# Fitting a nanobody to the helices of a carrier domain

A helical surface that mixes exposed hydrophobic side chains with polar and charged ones poses a double problem: a binder must cover the former without leaving the latter stripped of water and partners. The target here, a carrier domain-containing protein from Chryseobacterium sp. JM1, presented such a site to a nanobody (VHH).

Target sequence: MIPSFYVELENIPLTHNGKIDREKLPEISSSDLIKKEYIAPTTDLEKQLVEIWEEILGIGNIGITDNFFELGGNSMNVIRIIGEIQNKMGKLINVGTFLEAPTITELVLVINTLDSGEKKVFKTII

Starting nanobody: EVQLQASGGGLVQAGGSLRLSCAASRSIRAFLLFGWYRQAPGKQRELVASIDIDDKIFYPDSVKGRFAISRDNAENTVYLQMNSLKPEDTAVYYCNTISRNFEEFWGQGTQVTVSS

Backbone model:
């Protein structure tokens, strides 16, 4: 008899581009995974960032509250994302700042702070 | 804390080459990532090269094919070889690193001036 655990694990573990966690998910903590919600991008900046993340991570349907590292992102992915933001928007996000703000919602806030003319001397002190 | 010492800048004619060095005060194997950045007068700082602990490398389009980053773990040094230099490469160049604890450290800059 096959248990219906896939209902409790949610069908969400199957990504739209076939990126499967192949049983890496601990079945005991599946309730933590079920609480993840997909929040679609709505602003132009959010949509741009989702496109960049999706291209670099090779997965689809990234929500704006999804954690970059939980999606399987690594340090070189961070650099490529920062590089694409620099290429497309002319803005440099520090790697350390990205690591402390690993969702698109948080990254939008970082980028908007850069638009307000933040002084680099203040950040160096901190 | 780590200190980073960037050196190797100077004046060079367009089409020329320079090699920058970033010497670390500690083993560079302790760090996730090294990067080279540059800032020209009146412009925002920009990333120009990076290398991670697994030797994976990134270059933005502006320098791809002309710049090469490398590291020497025995010398605790990261290098930036800059070839086919253009006047628009004129800037102060900075190195930085990110520790495994996600702390960011910056070296002082070294001036690169490319004359036409």
């Amino acid at each position: 008899m096959i248990p219906s655990f896939y209902v409790e694990l949610e069908n969400i573990p199957l990504t739209h581009n076939g990126k499967i966690d192949r049983e890496k998910l601990p079945e005991i903590s599946s309730s933590d995974l079920i609480k993840k919600e997909y929040i679609a991008p709505t602003t132009d900046l959010e949509k741009q960032l989702v496109e960049i993340w999706e291209e670099i991570l090779g997965i689809g349907n990234i929500g704006i509250t999804d954690n970059f590292f939980e999606l399987g992102g690594n340090s070189m992915n961070v650099i490529r994302i920062i590089g694409e933001i620099q290429n497309k928007m002319g803005k440099l996000i520090n790697v350390g700042t990205f690591l402390e703000a690993p969702t698109i919602t948080e990254l939008v806030l970082v980028i908007n702070t850069l638009d307000s003319g933040e002084k680099k001397v203040f950040k160096t002190i901190i | 804390e780590v200190q980073l010492q960037a050196s190797g800048g100077g004046l060079v004619q367009a089409g020329g080459s320079l090699r920058l060095s970033c010497a670390a005060s500690r083993s560079i194997r302790a760090f996730l990532l090294f990067g080279w950045y540059r800032q020209a007068p009146g412009k925002q700082r920009e990333l120009v090269a990076s290398i991670d602990i697994d030797d994976k490398i990134f270059y933005p389009d502006s320098v791809k094919g002309r710049f090469a980053i490398s590291r020497d773990n025995a010398e605790n040094t990261v290098y930036l070889q800059m070839n086919s230099l253009k006047p628009e490469d004129t800037a102060v160049y900075y190195c930085n690193t990110i520790s495994r604890n996600f702390e960011e450290f910056w070296g002082q800059g070294t001036q690169v001036t490319v004359s036409s």

All complexes were modeled, and all binding outcomes were predicted rather than measured. Numbering runs sequentially along each chain and follows no antibody scheme.

At the start, the binder's CDR1 met target I79 and V95, CDR2 covered M76, I79, R80 and G83, and CDR3 reached N94, V95 and L99. The framework touched target Q86 and L92. Each substitution was made in the best design so far, called the parent.

## Design 1: D52N

D52N, in CDR2, probably impaired binding, according to the model. Asparagine lay against target M76 as aspartate had, and binder L47 gained contact with target I79. Since the two side chains are similar in shape, the lost charge may have mattered.

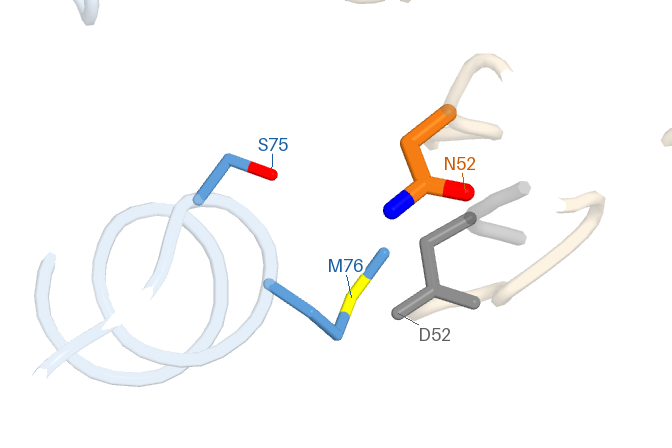
D52N near target S75 and M76, with the old side chain gray, the new one orange and target residues blue. Here and below, any dashes link polar atoms that lie close in one sampled model; the text follows the consensus of the predictions, so the two can differ.

## Design 2: L33S

The L33S variant, altered in CDR1, was predicted to bind worse. Leucine had spanned target I79 and V95, whereas serine only grazed I79. The binder shifted, and its F58 also lost I79, suggesting that a small polar residue could not seat the loop on this hydrophobic patch.

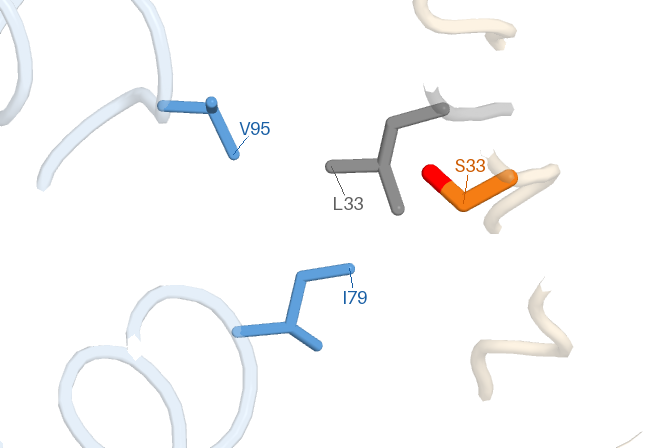
L33S with target I79 and V95.

## Design 3: F58L

With F58L in CDR2, the binder was predicted to underperform the parent by far. The ring had rested on target I79, R80 and G83. The variant could not be placed reliably, so its contacts were unknown, but leucine may have lacked the breadth to cover this helix.

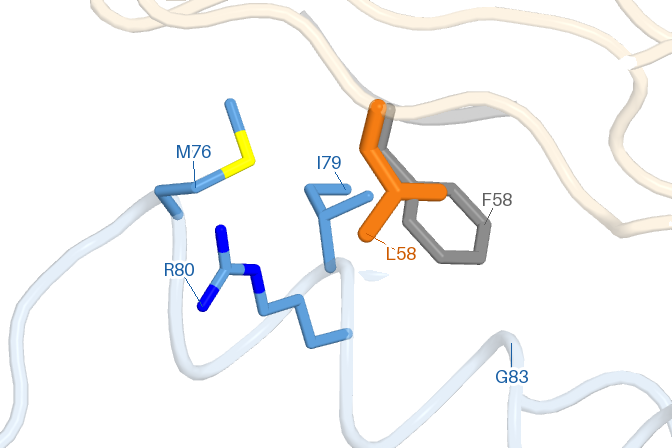
F58L with target M76, I79, R80 and G83.

## Design 4: L33W

Relative to the parent, L33W made the nanobody a much poorer predicted binder. No dependable binding geometry emerged. The indole was plausibly too bulky for the space that leucine had occupied against target I79 and V95.

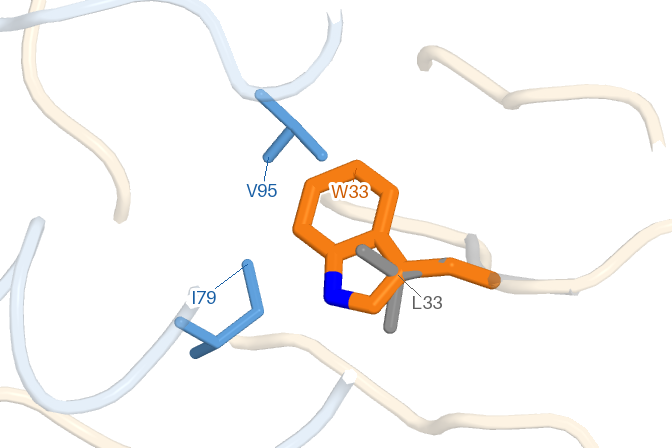
The L33W variant laid onto the parent's pose, with target I79 and V95.

## Design 5: D52S

For D52S, the model indicated impaired binding. Serine kept only a marginal contact with target M76 and, like asparagine, removed a negative charge. The starting nanobody remained the parent.

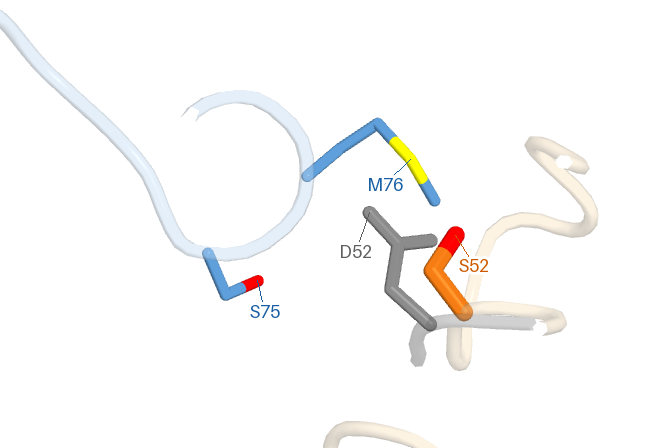
D52S with target S75 and M76.

## Design 6: F102W

F102W, in CDR3, probably improved binding, as modeled. Phenylalanine had touched target L99, while tryptophan also reached F69, S75, V78 and V95. The larger ring appeared to fill a mostly hydrophobic area, shielding more of it from water. This design became the parent.

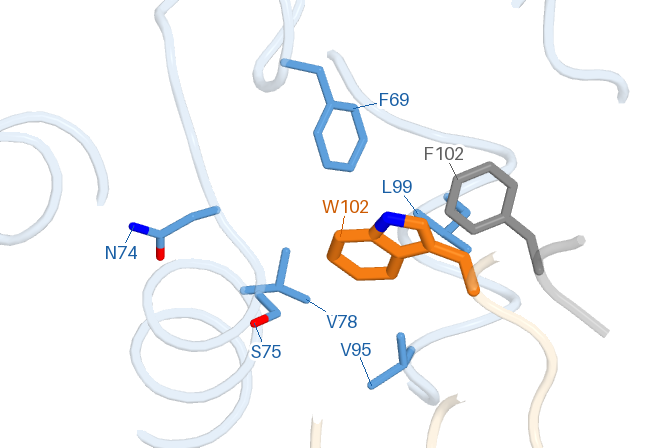
F102W with target F69, N74, S75, V78, V95 and L99.

## Design 7: K56D

The K56D variant, altered in CDR2, was predicted to bind better. Aspartate kept lysine's contact with target M76 and formed a salt bridge with target R80, which also gained a hydrogen bond to the backbone of binder I57. Reversing the charge likely replaced repulsion from the arginine with attraction. K56D was carried forward.

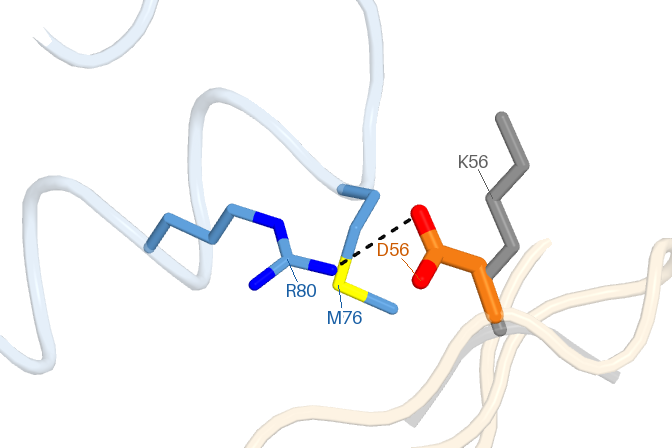
K56D with target M76 and R80.

## Design 8: I98L

With I98L in CDR3, the binder outperformed the parent in the prediction. Both isomers touched target V95, but binder W102 now reached target N74, and binder E104 reached V95. Moving the branch point away from the backbone may have let the loop settle more closely. I98L was retained.

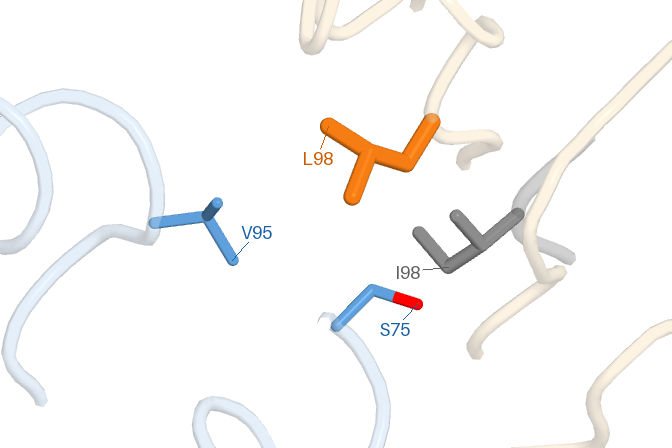
I98L with target S75 and V95.

## Design 9: L32F

Relative to the parent, L32F in CDR1 made predicted binding far poorer. Phenylalanine preserved leucine's contact with target S75, but binder L33, W102 and E104 lost target S75, N74 and V95, respectively. The ring may have wedged its neighbors away from the surface.

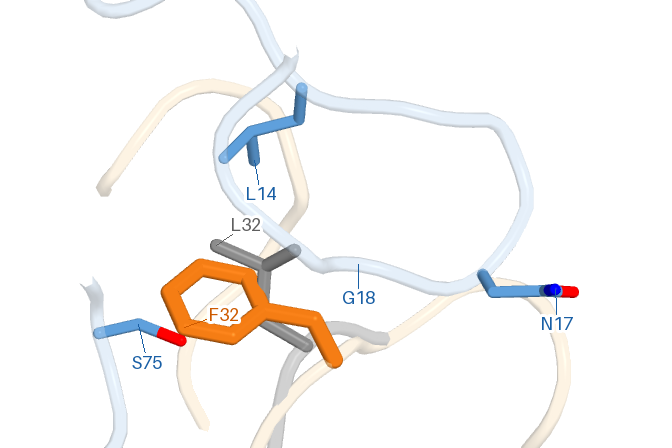
L32F, with the parent laid onto the new pose, near target L14, N17, G18 and S75.

## Design 10: D52V

For D52V, the model returned severely impaired binding. Valine still met target M76, and binder E104 gained a hydrogen bond to the backbone of target G96. However, binder I57 lost its bond to target R80, and binder D61 no longer nestled against target N87. A nonpolar, beta-branched residue may have distorted CDR2.

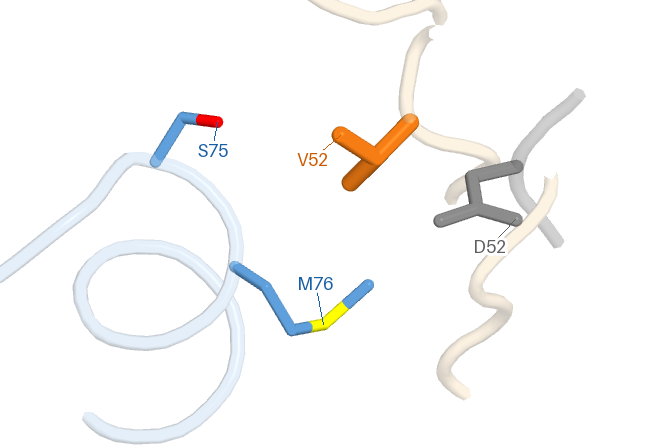
D52V with target S75 and M76.

## Design 11: F58Y

F58Y probably made little difference to modeled binding. Tyrosine kept the ring's contacts with target I79, R80 and G83 and added hydrogen bonds to E84, N87 and the G83 backbone. Binder D61 also gained a hydrogen bond to N87. These bonds may only have repaid the cost of removing water from the polar groups. The parent kept F58.

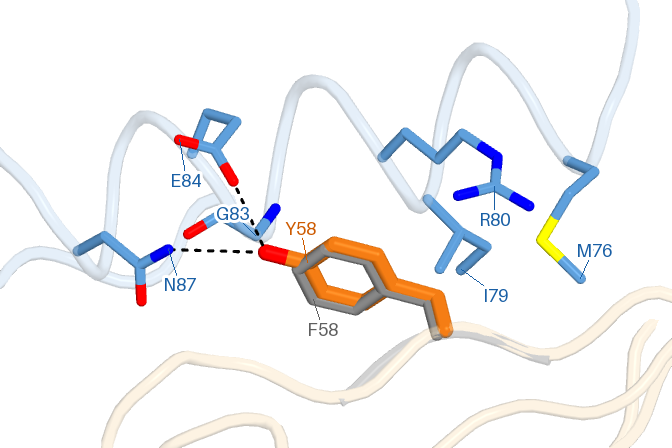
F58Y with target M76, I79, R80, G83, E84 and N87.

## Design 12: L33F

The L33F variant was expected to bind far worse. In this parent, leucine touched target S75 and I79; phenylalanine touched I79 and V95. Binder I57 lost its bond to target R80, and binder W102 lost target N74. Together with serine and tryptophan, this suggested a position closely sized for leucine.

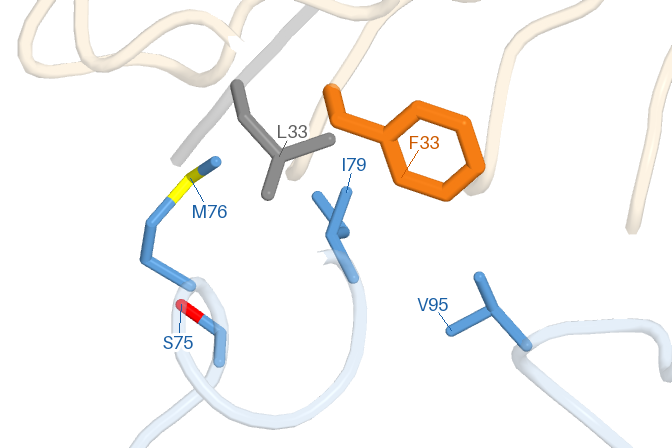
L33F with target S75, M76, I79 and V95.

## Design 13: I57T

With I57T in CDR2, the binder was predicted to perform like the parent. Both residues bonded to target R80 through their backbone, which probably explained the tolerance for a different side chain. The substitution was not adopted.

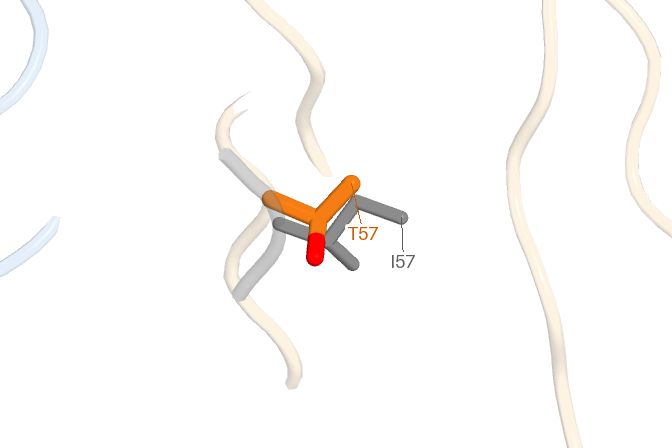
I57T, with no target residue close enough to be drawn.

## Design 14: L98A

Relative to the parent, L98A made the nanobody a far poorer binder in the model. Leucine's contact with target V95 disappeared, alanine found no lasting partner, and binder W102 lost target N74. A methyl group was probably too short to fill the space.

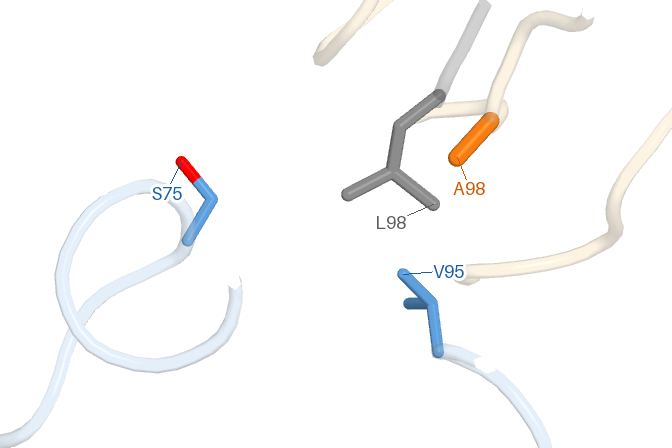
L98A with target S75 and V95.

## Design 15: F58N

The prediction for F58N was greatly impaired binding. As with leucine, removing the ring from target I79, R80 and G83 left no trustworthy arrangement of the complex. Only tyrosine had been tolerated, suggesting that a flat aromatic face suited the opening above the glycine.

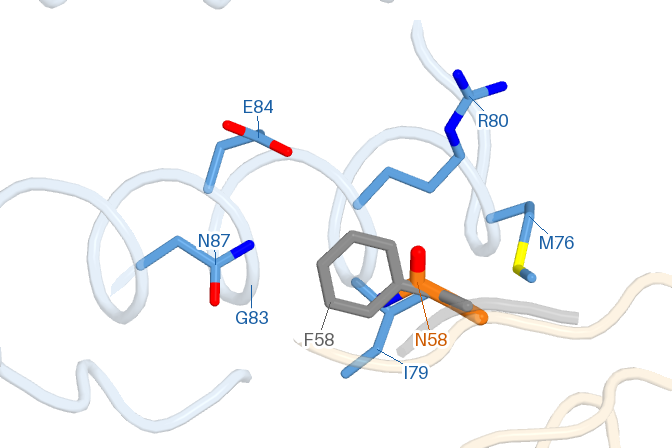
F58N with target M76, I79, R80, G83, E84 and N87.

## Design 16: D52S

D52S, repeated in the current parent, probably left computed binding about unchanged. Serine again only brushed target M76, so this contact did not explain the difference from Design 5. Binder D56 may have made the nearby charge dispensable, although the parent had also acquired W102 and L98. D52 was kept.

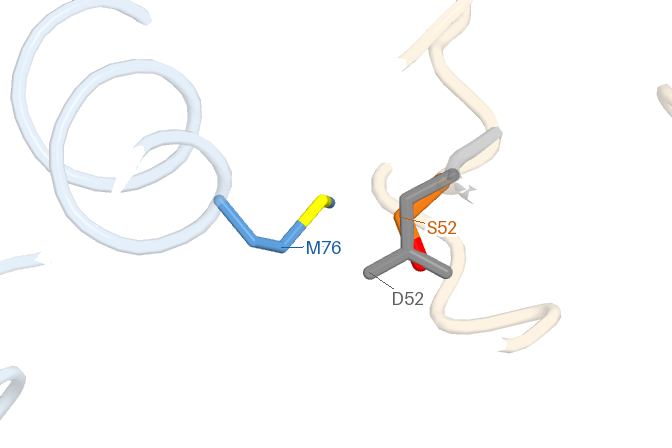
D52S with target M76.

## Design 17: N101S

The N101S variant, altered in CDR3, was predicted to bind about as well as the parent. Neither residue engaged the target consistently, so there was presumably little to gain or lose. The parent stood.

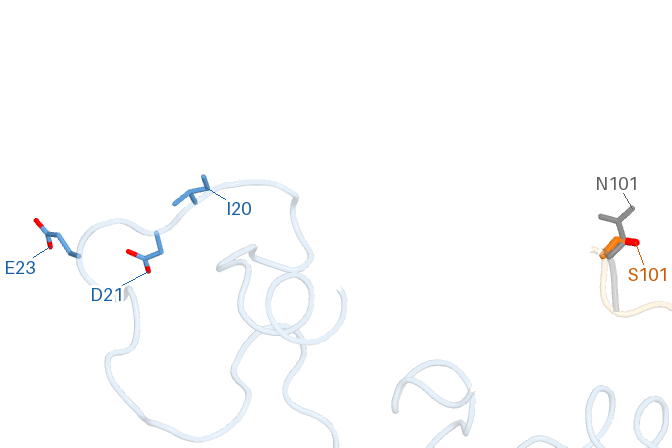
N101S with target I20, D21 and E23.

## What the target wants from a binder

The best overall was Design 8, which combined F102W, K56D and I98L. Its interface was modeled with confidence, and it was predicted to bind far better than the starting nanobody.

Final sequence: EVQLQASGGGLVQAGGSLRLSCAASRSIRAFLLFGWYRQAPGKQRELVASIDIDDDIFYPDSVKGRFAISRDNAENTVYLQMNSLKPEDTAVYYCNTLSRNWEEFWGQGTQVTVSS

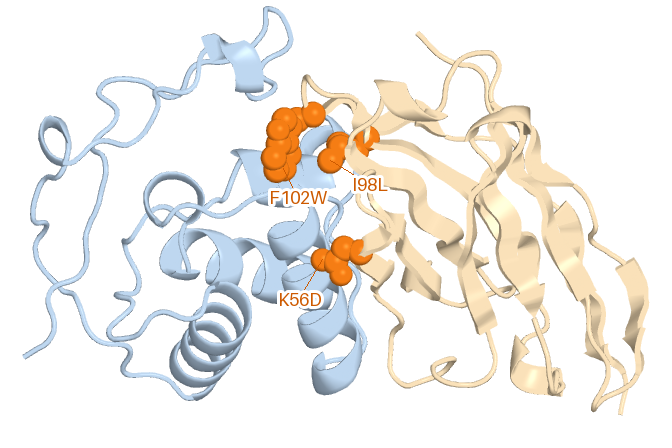
The final complex, with the target pale blue, the binder pale orange and the side chains that differ from the start as orange spheres.

The predictions favored closely fitted hydrophobic side chains on the binder: tryptophan at 102 against target F69, V78 and L99, leucine at 98 against V95, and leucines at 32 and 33 over S75 and I79. They also favored phenylalanine or tyrosine at 58 across target I79, R80 and G83, and aspartate at 56 paired with R80. Positions 57 and 101 tolerated the small polar replacements tried, as did 52 in the final background.

The predictions disfavored aromatic rings at 32 and 33, small residues at 33 and 98, valine at 52, lysine at 56 and loss of the ring at 58. Extra hydrogen bonds alone brought no clear predicted gain; matching shape and charge did.